The binder covers a surface of an F-box domain-containing protein from Rotaria made of a strand, a neighbouring helix and the loops around them. All structures and outcomes here come from computational prediction, and real binding may differ.

Target sequence: MNSLSEDSIQLIDLPDELILIIMNKVKPNVLLLCSIITIGNSRLEKLAVDMCHSIDLTFDYFQSPYKFFIPRFYTHVMPCIINNIQSLTLSIQHIRNMITFVERYSNGTLPNLTYLKIIISRQNPMTGTSYTLGKVRLTIVLVHFLFIK

Starting binder: EEEEEFDWENFSEWFKNNKSKLIEILKQILLFVVDIYDAYEDDDDEDDYMELEIRQDRETGTLEIRFTFGGGKKYVTITIDPDGNVTISPYTVD

Backbone model:
Amino acid sequence: MNSLSEDSIQLIDLPDELILIIMNKVKPNVLLLCSIITIGNSRLEKLAVDMCHSIDLTFDYFQSPYKFFIPRFYTHVMPCIINNIQSLTLSIQHIRNMITFVERYSNGTLPNLTYLKIIISRQNPMTGTSYTLGKVRLTIVLVHFLFIK
Amino acid sequence: EEEEEFDWENFSEWFKNNKSKLIEILKQILLFVVDIYDAYEDDDDEDDYMELEIRQDRETGTLEIRFTFGGGKKYVTITIDPDGNVTISPYTVD
Repeated sequence: MNSLSEDSIQLIDLPDELILIIMNKVKPNVLLLCSIITIGNSRLEKLAVDMCHSIDLTFDYFQSPYKFFIPRFYTHVMPCIINNIQSLTLSIQHIRNMITFVERYSNGTLPNLTYLKIIISRQNPMTGTSYTLGKVRLTIVLVHFLFIK
Repeated sequence: EEEEEFDWENFSEWFKNNKSKLIEILKQILLFVVDIYDAYEDDDDEDDYMELEIRQDRETGTLEIRFTFGGGKKYVTITIDPDGNVTISPYTVD
């Protein structure tokens, strides 16, 4: 059996510029960040953090196996990127968790945020219902926290 | 008669000095927009897609708020410029 070492080019063997090109092709970037931040390679972690200015939490992470990424994202990724976020897109299911996190780790603000998008209703086969005005009011609370500085 | 008579001429100076009150005004505008869209929600929409976008242009200081409804096909845009002028567009169908 021949070794496959010539075929085993690892991501860390590439120049930073190629690593960034590859990272930019991985979507959604929440999955990329969850995969990289905890592996213990400071070079890869720094590259991933330094490029992250936009967070998109609209992918259906509530379906298995993706539902396990949400705790990792808030526990391990958000503390690393919270001051870098300029653009945030959320489905409304994430809004309570985002408020709770921002209150805990950033004195209640995302200091560089300039764009916020909230998707209130999209196809939801488990419930089949639209989200209520109460959840839109939670959106308003988040806006209040984000723009007080 | 179709125009609101809110006077925003002094809003620009107020805006610079009253950030927390501006946030409260934005909150009331967003609640008003949502109430309008709930009153006009069409029962034959199969997709209850709604989204709310808020963008601050850091170079001009302009806030743009867009509320999208009707399955993503209708939207209303509210713009607040640094001089305190508020523009509300009619909804648009794409």

Each mutant is made from the working design, the best so far, and compared with it. Changes always refer to binder residues.

## Tyr49Phe

Would Tyr49Phe be predicted to mature affinity? No, it is expected to erode it. Tyr49, in the loop before the binder's first strand, rests against target Ile119, while the mutant cannot be placed reliably. Only a hydroxyl is removed, and the contacts do not explain why that matters.

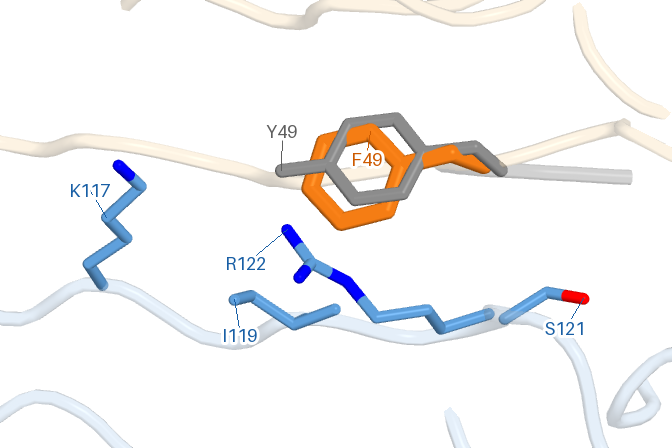
Tyr49Phe, overlaid on the earlier pose near target Lys117, Ile119, Ser121 and Arg122, with the old side chain gray, the new one orange and target residues blue. Throughout, dashed lines are the polar contacts of just the one model drawn; the description keeps to bonds found in a majority of the models.

## Lys19Asn and Leu31Val

Is it true that Lys19Asn with Leu31Val would impair predicted recognition? No, it stays steady. Neither the loop position 19 nor position 31 in the second helix holds a lasting target contact, before or after. The binder shifts, and its Tyr37 meets target Leu133.

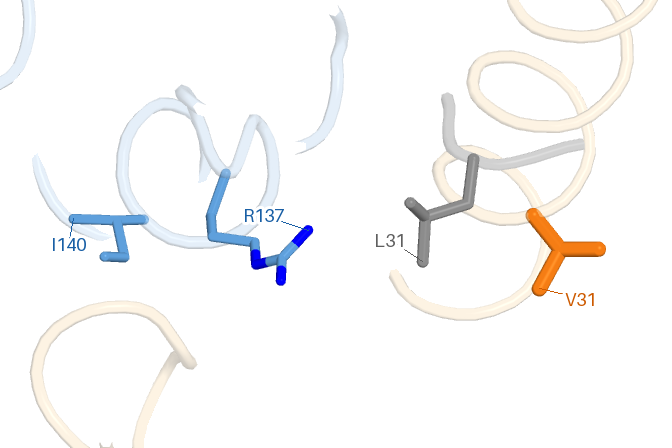
Leu31Val near target Arg137 and Ile140.

## Ile23Leu and Glu41Ser

Does Ile23Leu with Glu41Ser raise, lower or preserve predicted binding? It preserves it. In the second helix, position 23 loses target Phe147, while Ser41 gains a hydrogen bond to target Arg122. Binder Tyr37 also reaches target Tyr131, so gains may offset the loss.

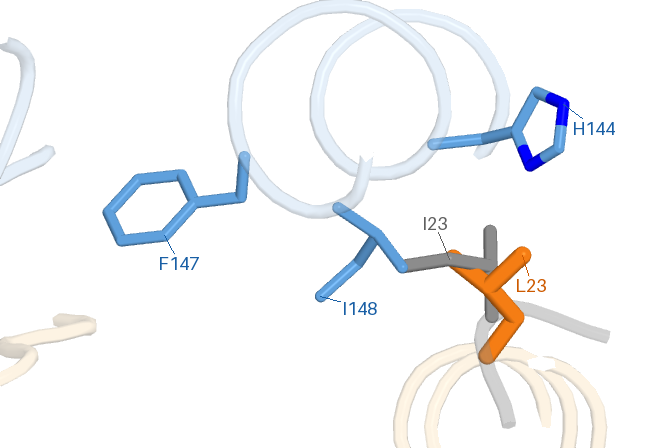
Ile23Leu near target His144, Phe147 and Ile148.

## Leu52Glu

Would Leu52Glu hurt how the binder sticks in the model? Yes, it is predicted to hurt badly. Leu52, in the first strand, makes a backbone hydrogen bond with target Ile118; with glutamate, no dependable pose emerges. The surroundings are largely hydrophobic, so burying a charge there is probably costly.

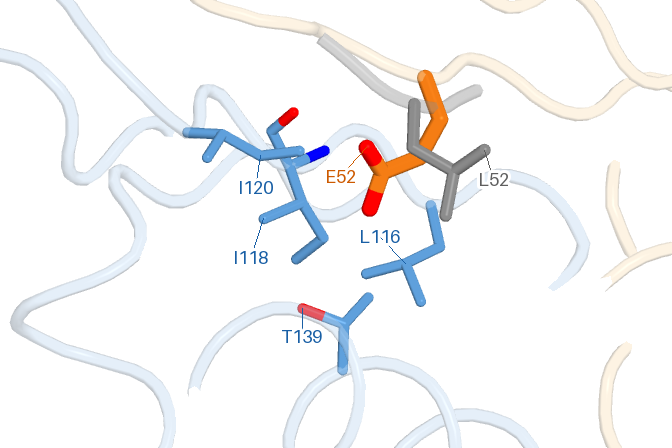
Leu52Glu, overlaid on the earlier pose near target Leu116, Ile118, Ile120 and Thr139.

## Gln56Lys

Does Gln56Lys count as affinity-maturing in the prediction? Yes, computed affinity improves. This first-strand position keeps its backbone hydrogen bond with target Thr114. Lysine additionally lies against target Phe147 and hydrogen-bonds to its backbone. Its long chain and amine plausibly suit an aromatic ring and a free carbonyl at the helix end. Lys56 joins the working design.

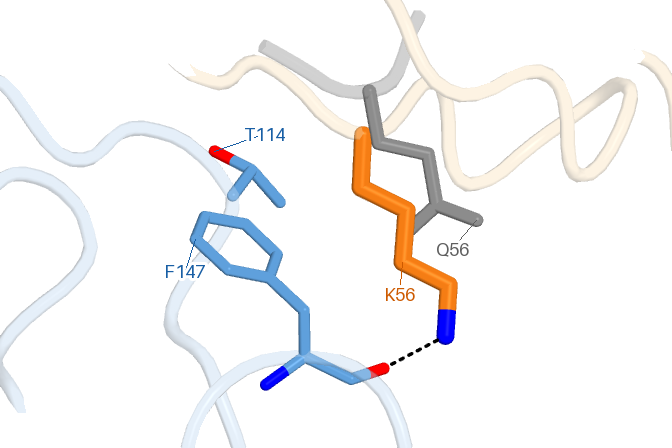
Gln56Lys with target Thr114 and Phe147.

## Arg58Val

Arg58Val would impair modelled recognition: true or false? False, it holds steady. Arg58, in the loop after the first strand, lies against target Asn112 and Thr114. Valine only grazes Thr114 and the binder shifts, suggesting that this packing contributes little here.

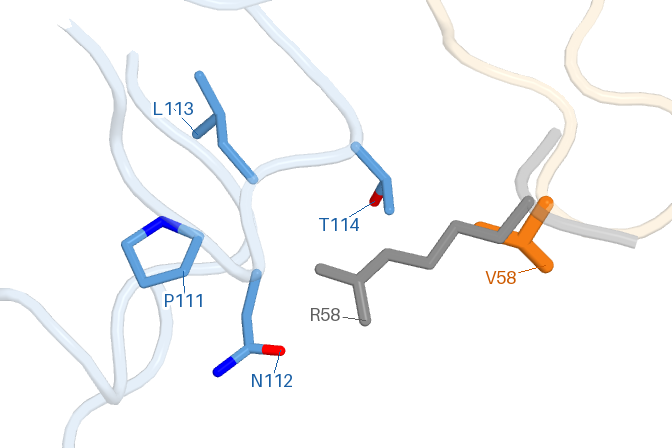
Arg58Val beside target Pro111, Asn112, Leu113 and Thr114.

## Glu51Val

Is predicted binding raised, lowered or preserved by Glu51Val? It is preserved. Glu51, in the first strand, forms a salt bridge with target Lys117 and touches target Ile119. Valine retains only packing against Lys117. The charge pair seems dispensable, perhaps because valine's preference for strands compensates.

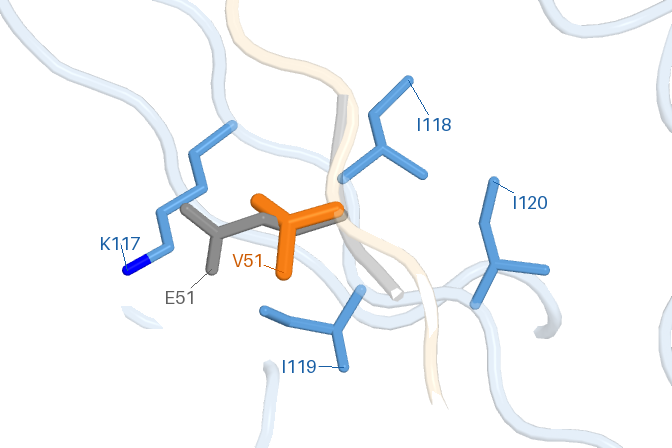
Glu51Val beside target Lys117, Ile118, Ile119 and Ile120.

## Leu26Lys

Would Leu26Lys be expected to weaken the binder's hold? Yes, it is predicted to hurt. Leu26, in the second helix, presses on target Ile140, whereas lysine finds no stable partner. The binder moves, bringing its Leu22, Ile25 and Ile29 against target His144, Ile148 and Ile140, respectively. These contacts apparently cannot make up for putting a charge on a hydrophobic face.

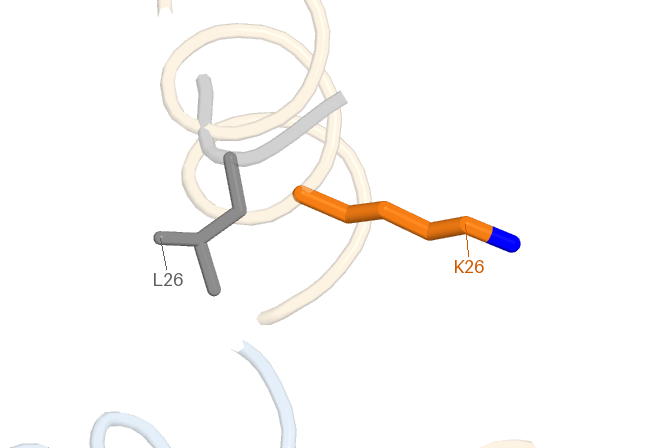
Leu26Lys, with the old binder overlaid on the new pose and no target residue close enough to draw.

## Asp38Arg and Ile54Phe

Would Asp38Arg with Ile54Phe mature predicted affinity? Yes, by a large margin. In the second helix, Asp38 has no lasting contact and arginine merely brushes target Leu133. In the first strand, Phe54 keeps isoleucine's backbone bond with target Leu116 and its packing on target Val143 and Phe147, and now packs against Leu116 too.

Binder Phe11 and Leu52 also gain contacts with target Ile140 and Ile120, respectively. The ring may better fill the space between the target's strand and helix, though this mutant cannot separate the changes. Both enter the working design.

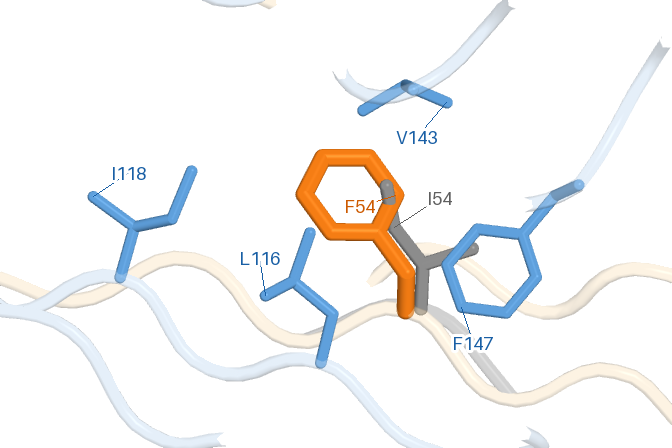
Ile54Phe among target Leu116, Ile118, Val143 and Phe147.

## Tyr40Gln and Glu53Ser

Is it true that Tyr40Gln with Glu53Ser would impair computed recognition? No, it remains level. Position 40, in the second helix, gives up a faint touch on target Arg122. In the strand, Ser53 loses glutamate's hydrogen bond to target Tyr115 but still contacts Tyr115 and Lys117. Binder Lys56 adds packing and a hydrogen bond at target Leu146, possibly compensating.

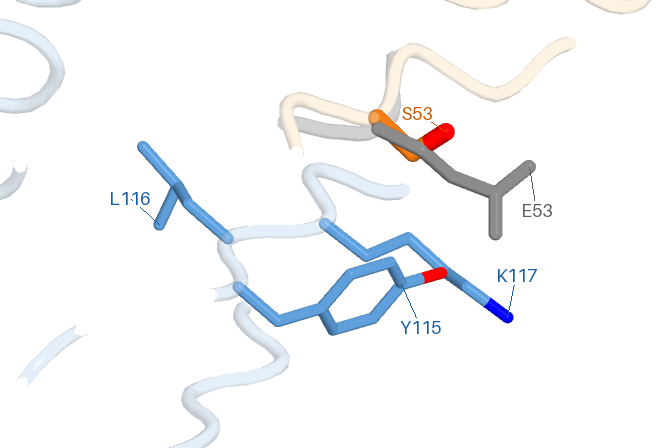
Glu53Ser beside target Tyr115, Leu116 and Lys117.

## Tyr37Trp

Does Tyr37Trp raise, lower or preserve modelled binding? It preserves it. From the second helix, both rings lie against target Ile120, Arg122, Ser130 and Tyr131, and tryptophan adds Ser121. Binder Asp48 gains a hydrogen bond to the target's Arg122 backbone, while binder Phe11 loses target Ile140. The site seems to accept either ring.

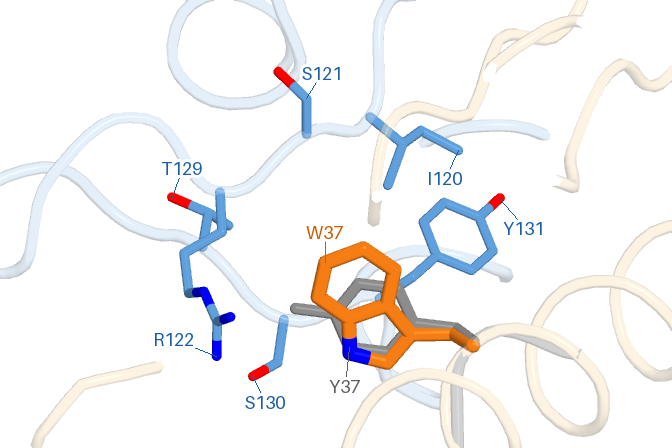
Tyr37Trp with target Ile120, Ser121, Arg122, Thr129, Ser130 and Tyr131.

## Leu52Phe

Would Leu52Phe hurt the binder's predicted grip? Yes, it is expected to. Phenylalanine keeps leucine's backbone bond with target Ile118 and its contact with target Ile120, but binder Phe11 loses target Ile140. The local contacts offer little explanation; a rigid ring may simply fit less well.

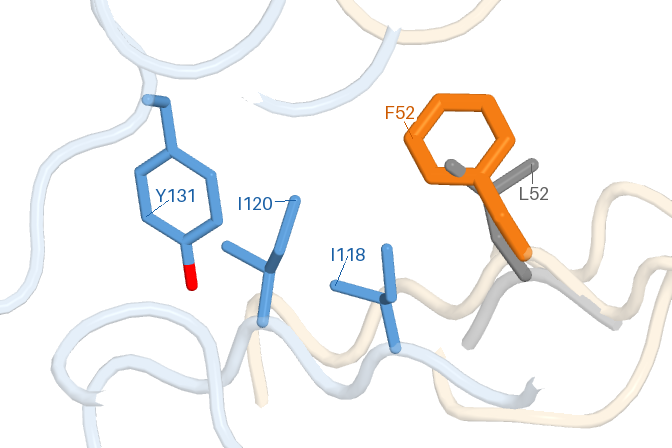
Leu52Phe near target Ile118, Ile120 and Tyr131.

## Leu26Val and Phe54Tyr

Would Leu26Val with Phe54Tyr be considered affinity-maturing in the model? No, predicted affinity erodes sharply. Val26 still reaches target Ile140 but loses Val143, while Tyr54 keeps phenylalanine's contacts. The binder shifts, its Leu30 leaving target Thr139 and its Val33 and Val34 leaving target Tyr131. The shortened side chain, a hydroxyl in hydrophobic surroundings, or both could be responsible.

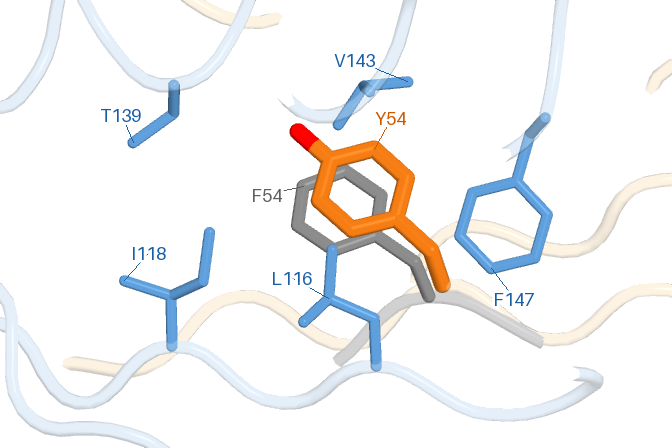
Phe54Tyr among target Leu116, Ile118, Thr139, Val143 and Phe147.

## Met50Leu and Arg58Ile

Met50Leu with Arg58Ile would impair predicted recognition: true or false? True, it is expected to suffer. In the loops flanking the strand, Leu50 holds target Ile120 but loses methionine's backbone bond with Ser121. Ile58 touches only target Thr114, giving up Asn112 and arginine's hydrogen bonds to the Pro111 and Leu113 backbone.

The binder moves, and its Phe11 and Tyr49 lose target Ile140 and Ile119. Valine's earlier tolerance at 58 casts suspicion on Met50Leu, but that was in a different working design.

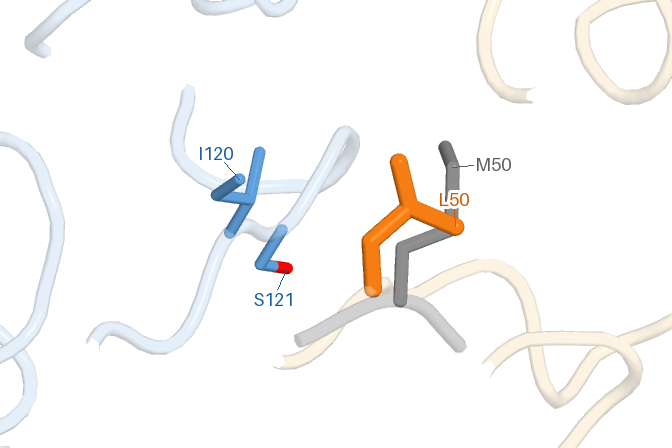
Met50Leu beside target Ile120 and Ser121.

## Arg38Asn

Is computed binding raised, lowered or preserved by Arg38Asn? It is preserved. Asparagine drops the light contact with target Leu133, and binder Phe11 and Leu52 lose target Ile140 and Ile120. Arginine thus appears unnecessary, which points to Phe54 as the likelier source of their joint gain.

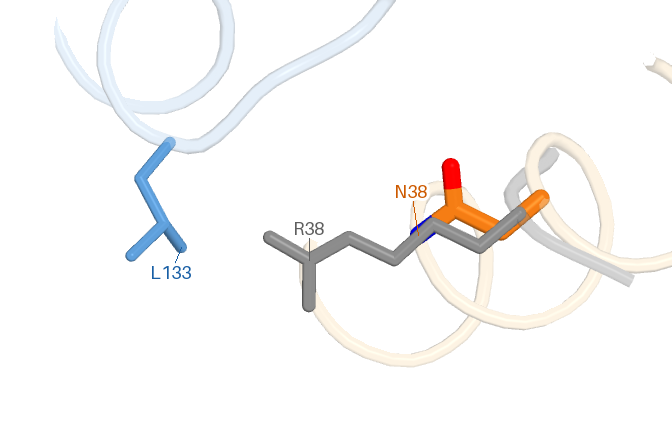
Arg38Asn near target Leu133.

## Asp43Trp and Leu52Trp

Would Asp43Trp with Leu52Trp hurt how the binder sticks in the prediction? Yes, it is expected to hurt greatly. Loop position 43 stays clear of the target. Trp52 keeps the backbone bond with target Ile118 but trades Ile120 for packing and a hydrogen bond with Tyr131.

The binder shifts and makes new contacts with target Arg96 and His144, but its Phe11 and Val33 contacts and Glu51 salt bridge disappear. Crowding at 52 would fit the phenylalanine result, although Trp43 may contribute.

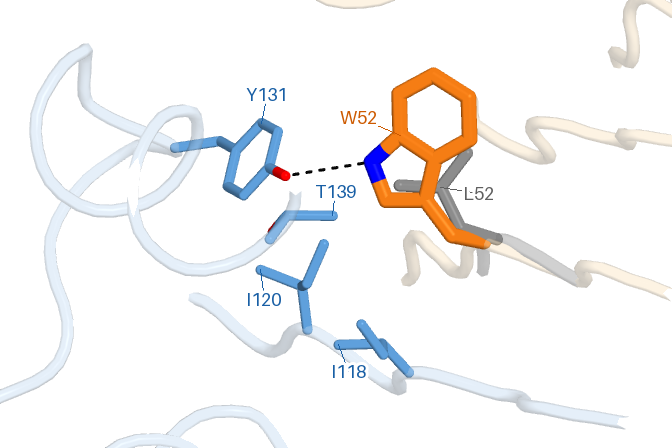
Leu52Trp near target Ile118, Ile120, Tyr131 and Thr139.

## Trp14Val and Ile23Trp

Would Trp14Val with Ile23Trp mature modelled affinity? No, it is predicted to erode it. In the first helix, position 14 loses target Val141. Trp23 exchanges isoleucine's contact with target Ile148 for Ile140, Val141 and His144. The binder shifts, its Phe11 leaving target Ile140 and its Val33 and Val34 leaving target Tyr131. Relocating the bulky ring may disturb how the helices sit, though neither change is tested alone.

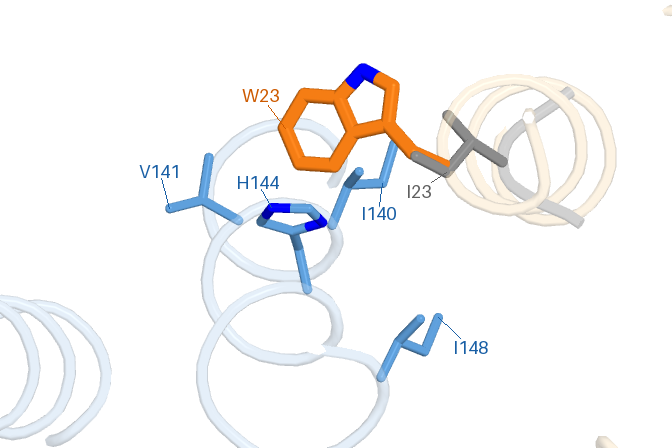
Ile23Trp near target Ile140, Val141, His144 and Ile148.

## What the target asks of a binder

The best design overall carries Asp38Arg, Ile54Phe and Gln56Lys. It has a confidently modelled interface and is predicted to bind far better than the starting binder.

Final binder: EEEEEFDWENFSEWFKNNKSKLIEILKQILLFVVDIYRAYEDDDDEDDYMELEFRKDRETGTLEIRFTFGGGKKYVTITIDPDGNVTISPYTVD

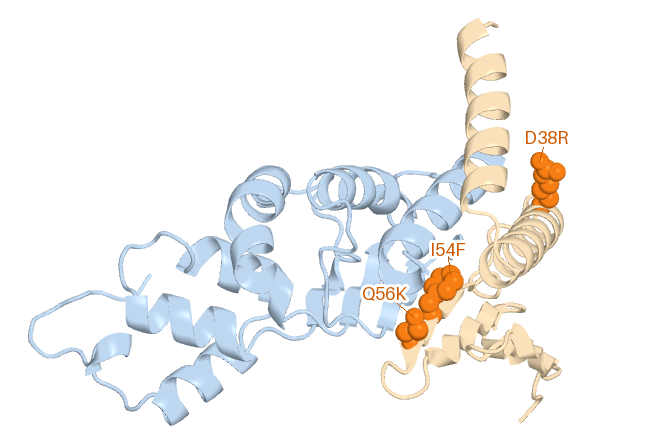
The final complex, with the target pale blue, the binder pale orange and side chains that differ from the start as orange spheres.

The predictions favor a binder whose residues 50 to 56 pair backbone to backbone with the target stretch from Thr114 to Ser121. Along it, they prefer leucine at 52, phenylalanine at 54 against target Leu116, Val143 and Phe147, and lysine at 56 reaching the end of the target helix. Tyr49 and, less certainly, Met50 are worth keeping.

The binder's helices supply hydrophobic cover, notably Leu26 against target Ile140 and Val143, and an aromatic ring at 37 near target Tyr131. Binder positions 38, 51 and 53 look more forgiving.

The predictions disfavor glutamate or bulky rings at 52 and lysine at 26. They also argue against pairing Val26 with Tyr54, Leu50 with Ile58, or Val14 with Trp23, each of which shifts the binder and costs contacts elsewhere.